# Designing a minibinder for Timema endoplasmic reticulum resident protein 29

The target is endoplasmic reticulum resident protein 29 from Timema, possibly just one domain of it.

Target sequence: MFYVALSCLTILAYFGYTEAVNCKGCVPLDLYTFDKALRRVSGGEVVMWWGKLLWRPGLERFKVQYLAEIIIEGILLTHKKKMVISKFKAAAVKFDVAYPYGQKHEEYGKLAEAASNIPDLLIGEVGVKDYGEKENAELAARYGIKKDDFPVVKLFVSGVKEPFTFSDTDFTQTNLKKFVRSKSGIHIGLPGCLETFDKLSVRFVSGNQEQRKSILKEAEAQWDKTNGSTDQNVAEVYVKTMRKILDKGAAFIETELKRVQNLIGGKVSKDKKDELQRRLNILQSFQHDEL

Starting binder: MTFEEFKRRMENAKSTREMAKIVVEYLKEIVDKSKELLREAMEYLQKVIRELERKGVDDEELIVLRELELFFFDAYINA

Backbone model:
């Protein structure tokens, strides 16, 4: 079947894609680092101190000089890097096969990228094998997760005993963000969006006409304080959208979304397509979604 | 030291003590470089520890390597 051989370029691009498909914003977890991450959600861990090695039972087999050398290096690195104990309000963890691929894995990667600058939120992944090394199989079993269930996303929230399980039929970054927000209160913006203006957009949509006018003035003041030509252009889209909603009513958002979506589907340069995608993402911040 | 040389030295190590010294040496070299190098090293160390566990290496022999894995986690998070 030489038609299948003509797909070799697609297959090679696919293999190159899978080699780069590691979730760049994800924290790879095994049994030990998973338990450490949960302690960082619960607030139970307070020390990165290597000195515990000197006082741990069972270390009598090691020479004191060897342990001291390791501990001293740990102290020096901790100080040099100004390392702090990370605290998380929530941790999202995807349990999947050890070498995941496909749309669900890509959508989780988009979530992780969008969350990369949110220190309150850990995005983790557990690669599970039930053959060979049995990597992380015991960890999946701890939560009753079976091979046929993959991928499973659990959300561990500070102060909440049991994790939440993502159950939406559409495994998308948008629905994953809604899930995280609804269960943890953490907002994750779409690519190219500005957090300050996303917060204003949510308040704007929820407000009455007088509240909307006040929020528009606040957004205009924030636009004046915005540094950098790219961020100023993004802020402009938010402010002009608010003005249009006040002028034309809430139906403007649905109409403008359709207009921008149609333009993206047409014949546009790559740069224009990227700009339109950012505009589409900003407009989505004005859509009223019930929790 | 490159990541491939790090792996080679770990494979040739004759004890968990020797492994731990190699890991500390590599961590010192890469801690200032990139988050991706820290992740790569952490994933490799996870696999090494899992293989040693499968071979029946005593838990007390693994204590230092497990603590180094947890240090990589903190270094990665702080990078």
């Amino acid at each position: 079947m030489f038609y299948v051989a003509l797909s070799c370029l697609t297959i090679l691009a696919y293999f190159g894609y899978t080699e780069a498909v590691n979730c760049k914003g994800c924290v790879p977890l095994d049994l030990y680092t998973f338990d450490k991450a949960l302690r960082r959600v619960s607030g139970g861990e307070v020390v990165m101190w290597w000195g515990k090695l000197l006082w741990r039972p069972g270390l009598e087999r090691f020479k004191v000089q060897y342990l001291a050398e390791i501990i001293i290096e740990g102290i020096l690195l901790t100080h040099k890097k100004k390392m702090v104990i990370s605290k998380f309000k929530a941790a999202a963890v995807k349990f999947d096969v050890a070498y995941p691929y496909g749309q669900k894995h890509e959508e989780y990667g988009k979530l992780a990228e969008a969350a990369s600058n949110i220190p309150d939120l850990l995005i983790g992944e557990v690669g599970v094998k039930d053959y060979g090394e049995k990597e992380n199989a015991e960890l999946a079993a701890r939560y009753g997760i079976k091979k046929d269930d993959f991928p499973v996303v659990k959300l561990f929230v500070s102060g909440v005993k049991e994790p939440f399980t993502f159950s939406d039929t559409d495994f998308t970054q948008t629905n994953l963000k809604k899930f995280v927000r609804s269960k943890s209160g953490i907002h994750i913006g779409l690519p190219g969006c500005l957090e300050t203006f996303d917060k204003l957009s949510v308040r704007f949509v929820s407000g009455n006409q007088e509240q909307r006018k006040s929020i528009l003035k606040e957004a205009e003041a924030q636009w004046d304080k915005t540094n950098g030509s790219t961020d100023q252009n993004v802020a402009e889209v938010y402010v002009k959208t608010m003005r249009k909603i006040l002028d034309k009513g809430a139906a403007f958002i649905e109409t403008e979304l359709k207009r921008v979506q149609n333009l993206i589907g047409g014949k546009v340069s790559k740069d224009k397509k990227d700009e339109l995608q950012r505009r589409l993402n900003i407009l989505q911040s004005f859509q009223h979604d019930e929790l | 030291m490159t990541f491939e040389e790090f792996k080679r030295r770990m494979e040739n190590a004759k004890s968990t003590r020797e492994m731990a010294k190699i890991v500390v040496e590599y961590l010192k070299e890469i801690v200032d470089k990139s988050k991706e190098l820290l992740r790569e090293a952490m994933e490799y160390l996870q696999k090494v520890i899992r293989e040693l566990e499968r071979k029946g290496v005593d838990d007390e022999e693994l204590i230092v390597l497990r603590e180094l894995e947890l240090f990589f986690f903190d270094a990665y998070i702080n990078a």

All structures and binding effects here are model predictions, not experimental findings.

## 1. R50->E and E69->A

Should the binder with R50->E and E69->A be considered a gain-of-binding variant?

No, it loses much of its predicted binding, and the starting design remains the parent. Binder R50 grazes the target's loop from E133 to N136, while binder E69 touches target T33 near D30. The variant cannot be placed reliably. A glutamate facing target E133 and E135 may be repelled, though neither swap is tested alone.

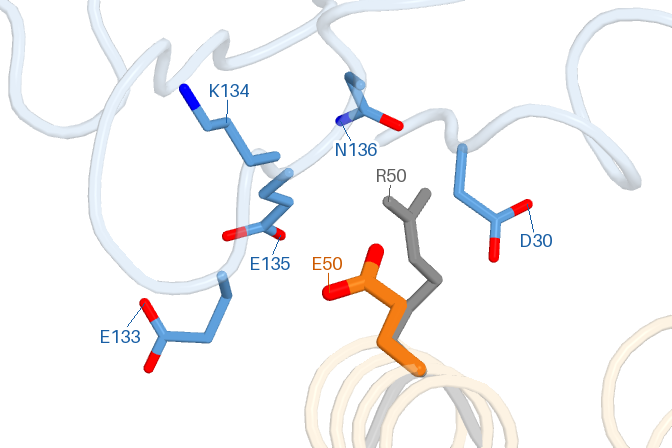
R50->E, overlaid on the parent's pose near target E133 and E135, with the old side chain gray, the new orange and target residues blue. Here and below, any dashes link polar atoms that lie close in one sampled model; a bond that most other predictions lack is treated as absent in the text.

## 2. L68->V and F73->L

How do L68->V and F73->L alter the interaction with the target?

The predicted interaction is greatly diminished, so the parent stays. Binder L68 rests on target W50, and binder F73 lies against target V27, T33, K36 and A37. No dependable pose emerges. Both replacements are smaller and may leave hydrophobic space unfilled.

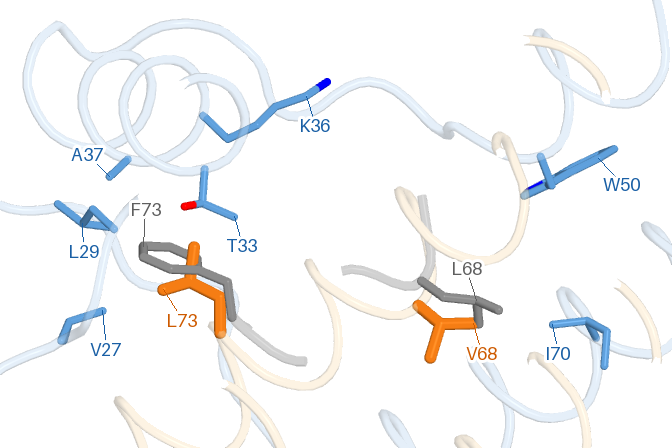
L68->V and F73->L with target V27, A37 and W50.

## 3. K47->F, F71->W and A75->W

How's binding affected by K47->F, F71->W and A75->W?

Negatively, the model predicts, and the swaps are dropped. Previously without a steady partner, binder position 47 reaches target L12 and Y14. W71 keeps target G74 and L77 but trades W50 and M83 for W49. W75 covers target L77, K81 and M83, where alanine only brushed M83. However, salt bridges to target K80 and R61 disappear, so the added bulk may disturb the fit elsewhere.

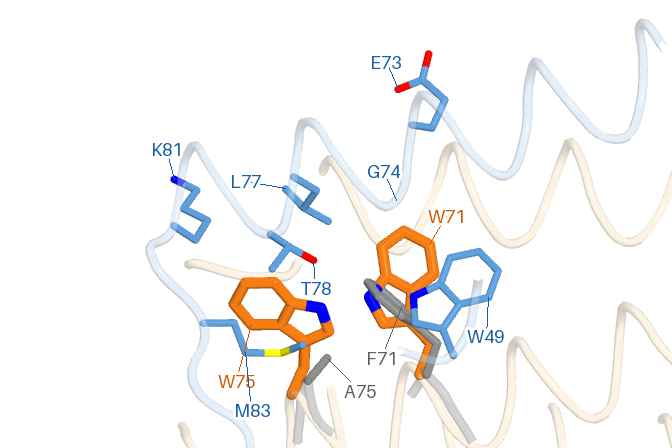
F71->W and A75->W with target W49, L77, K81 and M83.

## 4. L27->M and L70->I

What's the verdict on L27->M and L70->I: a help, a hindrance or neither?

A predicted help, and this design becomes the parent. Binder M27 keeps leucine's contact with target L77 and adds W49. Binder I70 keeps target T33 and K36 while exchanging Y32 for W49. Better hydrophobic cover of that tryptophan may outweigh a lost salt bridge from binder D74 to target K36, but the credit is shared.

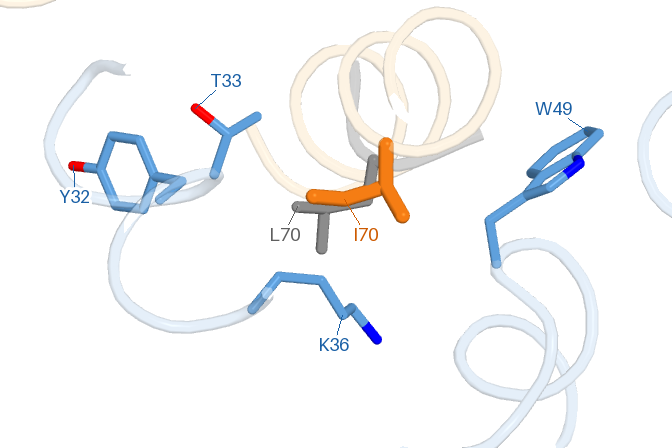
L70->I with target Y32, T33, K36 and W49.

## 5. R50->E and R66->L

Do R50->E and R66->L make a gain-of-binding variant?

No, predicted binding falls sharply, and both are discarded. In the parent, binder R50 touches target E135 and binder R66 hydrogen-bonds to target Y32. The variant has no trustworthy pose. Leucine cannot make that bond, and losing both positive charges probably suits this acidic region poorly.

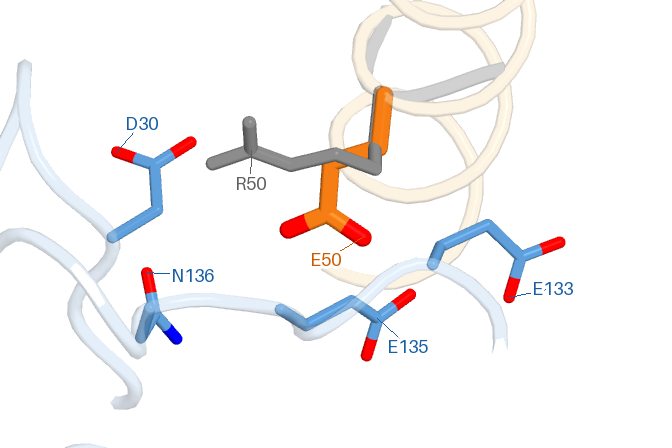
R50->E, overlaid on the parent's pose near target D30, E133 and E135.

## 6. R39->A and E60->D

How do R39->A and E60->D change the interaction?

It is expected to weaken greatly, so the parent stands. Binder R39 hydrogen-bonds to the target backbone at C23 and C26, lies against P28 and pairs with E125. Binder E60 pairs with target R61. The variant's position is uncertain, but alanine cannot make arginine's polar links, and the shorter aspartate may struggle to reach its partner.

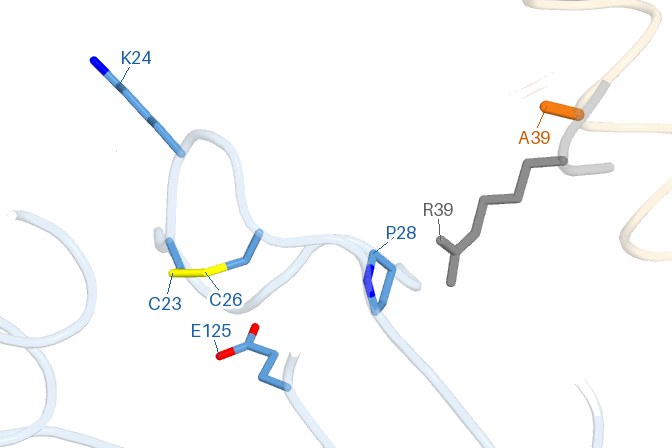
R39->A with target C23, C26, P28 and E125.

## 7. E69->N and A75->M

How's binding affected by E69->N and A75->M?

Very negatively, by prediction, and neither is kept. Binder N69 removes a like charge beside target D30 but largely withdraws from T33. Binder M75 presses more fully against target M83 than alanine does. Elsewhere, binder M27 leaves target W49, and links to target R61 break. The local changes alone don't explain so large a drop.

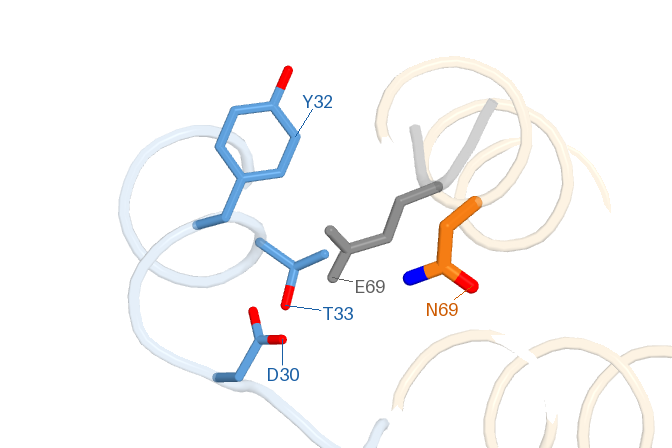
E69->N with target D30, Y32 and T33.

## 8. E53->D and E67->Q

Are E53->D and E67->Q a help, a hindrance or neither?

A large predicted hindrance, leaving the parent in place. Binder E53 hydrogen-bonds to target Y32, while binder E67 lies along target K52 and L53 and pairs with R56. The model finds no convincing arrangement for the variant. Shortening one acid and neutralizing the other may weaken both links.

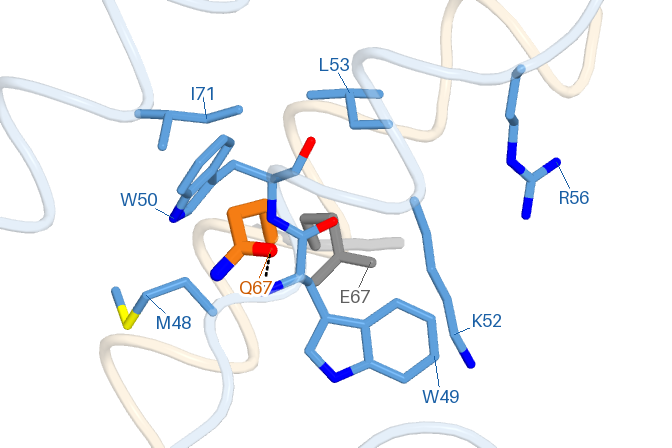
E67->Q with target K52, L53 and R56.

## 9. E53->M and E67->Q

Should the pair E53->M and E67->Q count as a gain of binding?

No, the predicted loss is large, and the parent is unchanged. Binder M53 gives up the hydrogen bond to target Y32 and finds no lasting partner. Binder Q67 keeps target K52 and L53 and adds W49, but loses the salt bridge to R56. New bridges elsewhere apparently don't compensate for these polar links.

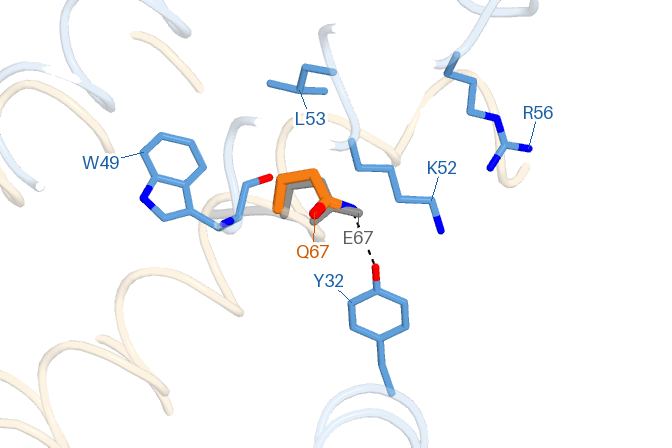
E67->Q with target W49, K52, L53 and R56.

## 10. M27->L, R66->L and D74->E

What do M27->L, R66->L and D74->E do to the interaction?

They greatly diminish it in the model and are set aside. In the parent, binder M27 touches target W49 and L77, R66 bonds to target Y32, and D74 pairs with target R40. No reliable pose remains. Leucine at 27 is compatible with the starting pose, so the lost arginine or lengthened acid seems likelier to be responsible.

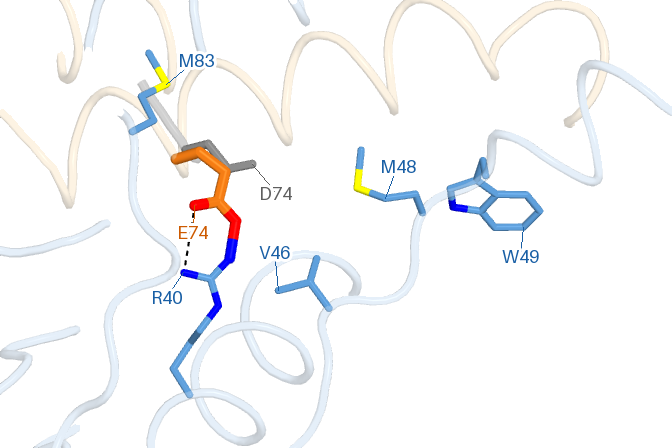
D74->E with target R40, M48 and W49.

## 11. V31->I, I70->M and Y76->I

How's binding affected by V31->I, I70->M and Y76->I?

Positively, the model predicts, and this design becomes the parent. The larger binder I31 adds target L77 to valine's contact with K81. Binder M70 keeps target T33 and K36 but leaves W49. Binder I76 loses tyrosine's hydrogen bonds to the target backbone at K24 and C26, and only skims V27 and P28. A new bridge from binder K21 to target E69 may contribute, but no swap can be credited alone.

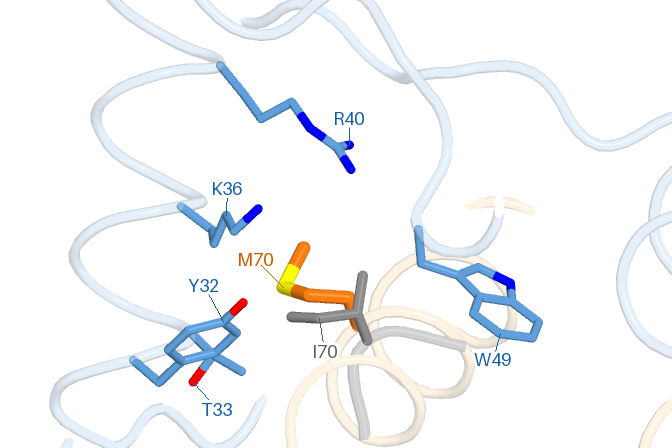
I70->M with target T33, K36 and W49.

## 12. A20->L, K21->R and E67->Q

Would you call A20->L, K21->R and E67->Q a help, a hindrance or neither?

A predicted hindrance, so the parent stays. The binder shifts, and L20 and R21 have no steady partners, whereas A20 brushed target Y66 and I70, and K21 touched Y66 and paired with E69. Binder Q67 meets target A68, abandoning glutamate's bond to Y32 and bridge to K36. Every design with Q67 fares worse, suggesting that the charge matters, though it is never changed alone.

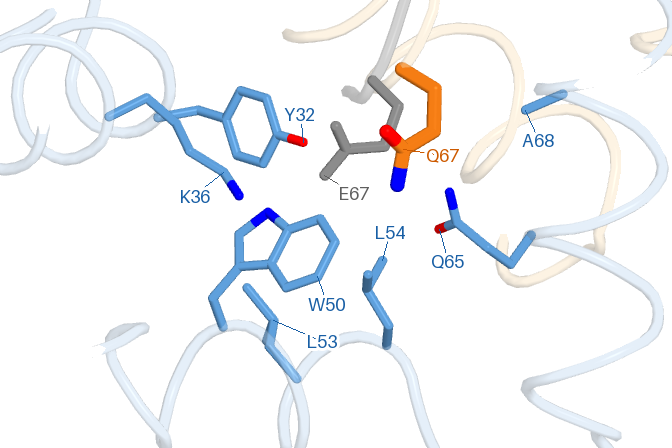
E67->Q with target Y32, K36, L53 and A68.

## 13. I31->K and F73->L

Is the design with I31->K and F73->L a gain-of-binding variant?

No, predicted binding drops steeply, and both swaps are rejected. Binder I31 touches target L77 and K81, and binder F73 sits among target V27, L29, A37, F88 and L122. The variant cannot be positioned with confidence. Leucine may underfill that pocket, as in design 2, while lysine may be repelled by target K81.

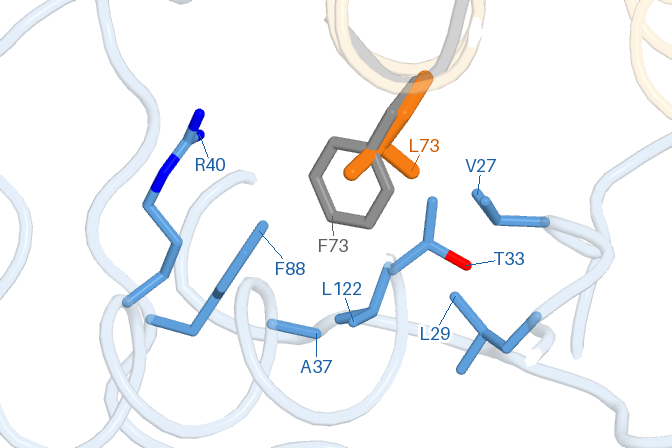
F73->L, overlaid on the parent's pose among target V27, L29, A37, F88 and L122.

## 14. Q46->E and R50->E

How do Q46->E and R50->E alter the interaction?

The computed interaction is much weaker, and the parent is retained. Binder Q46 hydrogen-bonds to the backbone of target P28 beside D30, and binder R50 pairs with target E135. No credible pose is found. Both swaps put acids opposite acids, so repulsion is a plausible cause.

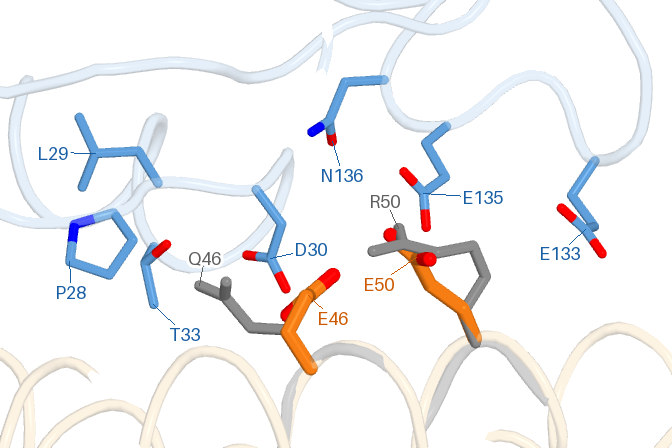
Q46->E and R50->E, overlaid on the parent's pose near target P28, D30 and E135.

## 15. E36->D and K47->L

How's binding affected by E36->D and K47->L?

It isn't, really, according to the prediction, and the parent stays. Binder D36 touches target K24 just as glutamate does. Binder position 47 exchanges a glancing contact with target Y99 for one with E135. Both sites seem peripheral, although links to target R61 and Y66 are lost elsewhere.

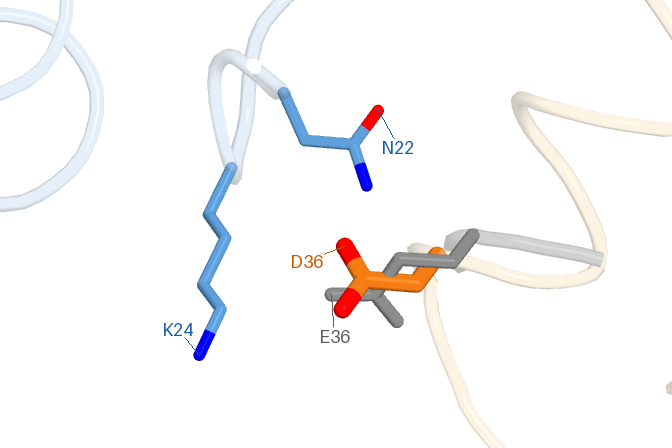
E36->D with target N22 and K24.

## 16. I31->S and E61->M

What's your verdict on I31->S and E61->M: help, hindrance or neither?

Neither, as modelled, so they are not carried forward. Binder S31 keeps target L77 but loses K81. Binder M61 gives up glutamate's faint contact with target R61 and F62. This tolerance suggests that isoleucine is not essential at position 31.

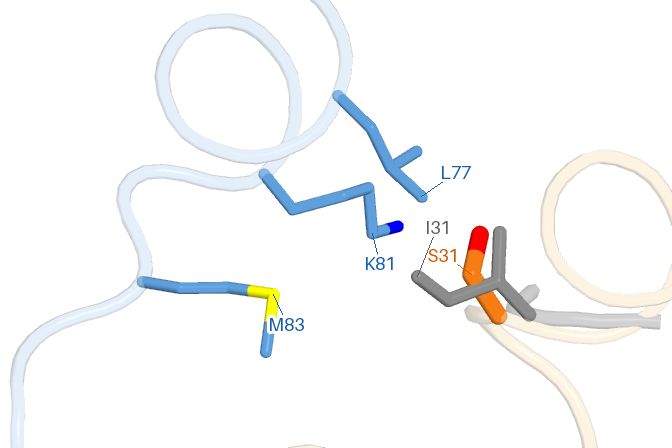
I31->S with target L77, K81 and M83.

## What the predictions favor

Design 11 is the best overall, with a confidently modelled interface and far better predicted binding than the start. It carries L27->M, V31->I, L70->M and Y76->I.

Final binder: MTFEEFKRRMENAKSTREMAKIVVEYMKEIIDKSKELLREAMEYLQKVIRELERKGVDDEELIVLRELEMFFFDAIINA

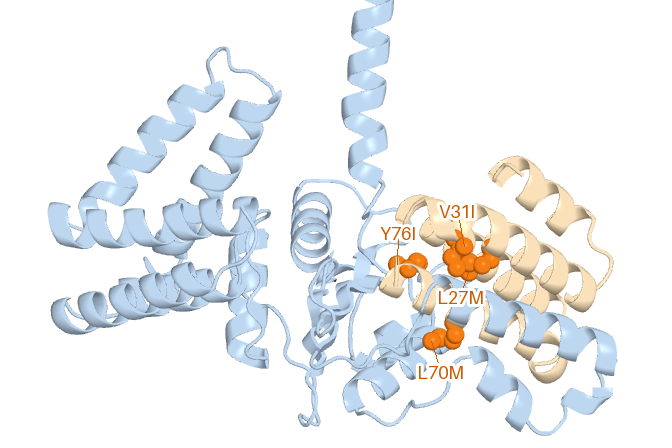
The whole final complex, with the target pale blue, the binder pale orange and side chains that differ from the start as orange spheres.

Because swaps come in groups, preferences at single positions are inferences. The predictions favor a hydrophobic center, with binder F73 in the pocket around target V27, F88 and L122, and binder F71 against target W49, L77 and M83. Binder L68 meets target W49, and isoleucine or methionine suits position 70 beside target T33 and K36.

Around that center, they favor complementary charges. Binder R39, R50 and R66 face target E125, E135 and D30, while binder D32, E67 and D74 face target K80/K81, K36 and R40. Binder K21 and K28 pair with target E69 and E73, and binder R39 and Q46 hydrogen-bond to the target backbone.

Binder positions 31, 36, 47 and 61 tolerate some change. The predictions argue against acids at 46 and 50, removing the charge at 39, 66 or 67, shrinking F73, and crowding positions 71 and 75. Binder E69 is also best kept despite nearby target D30, since both designs that replace it fare far worse in the model.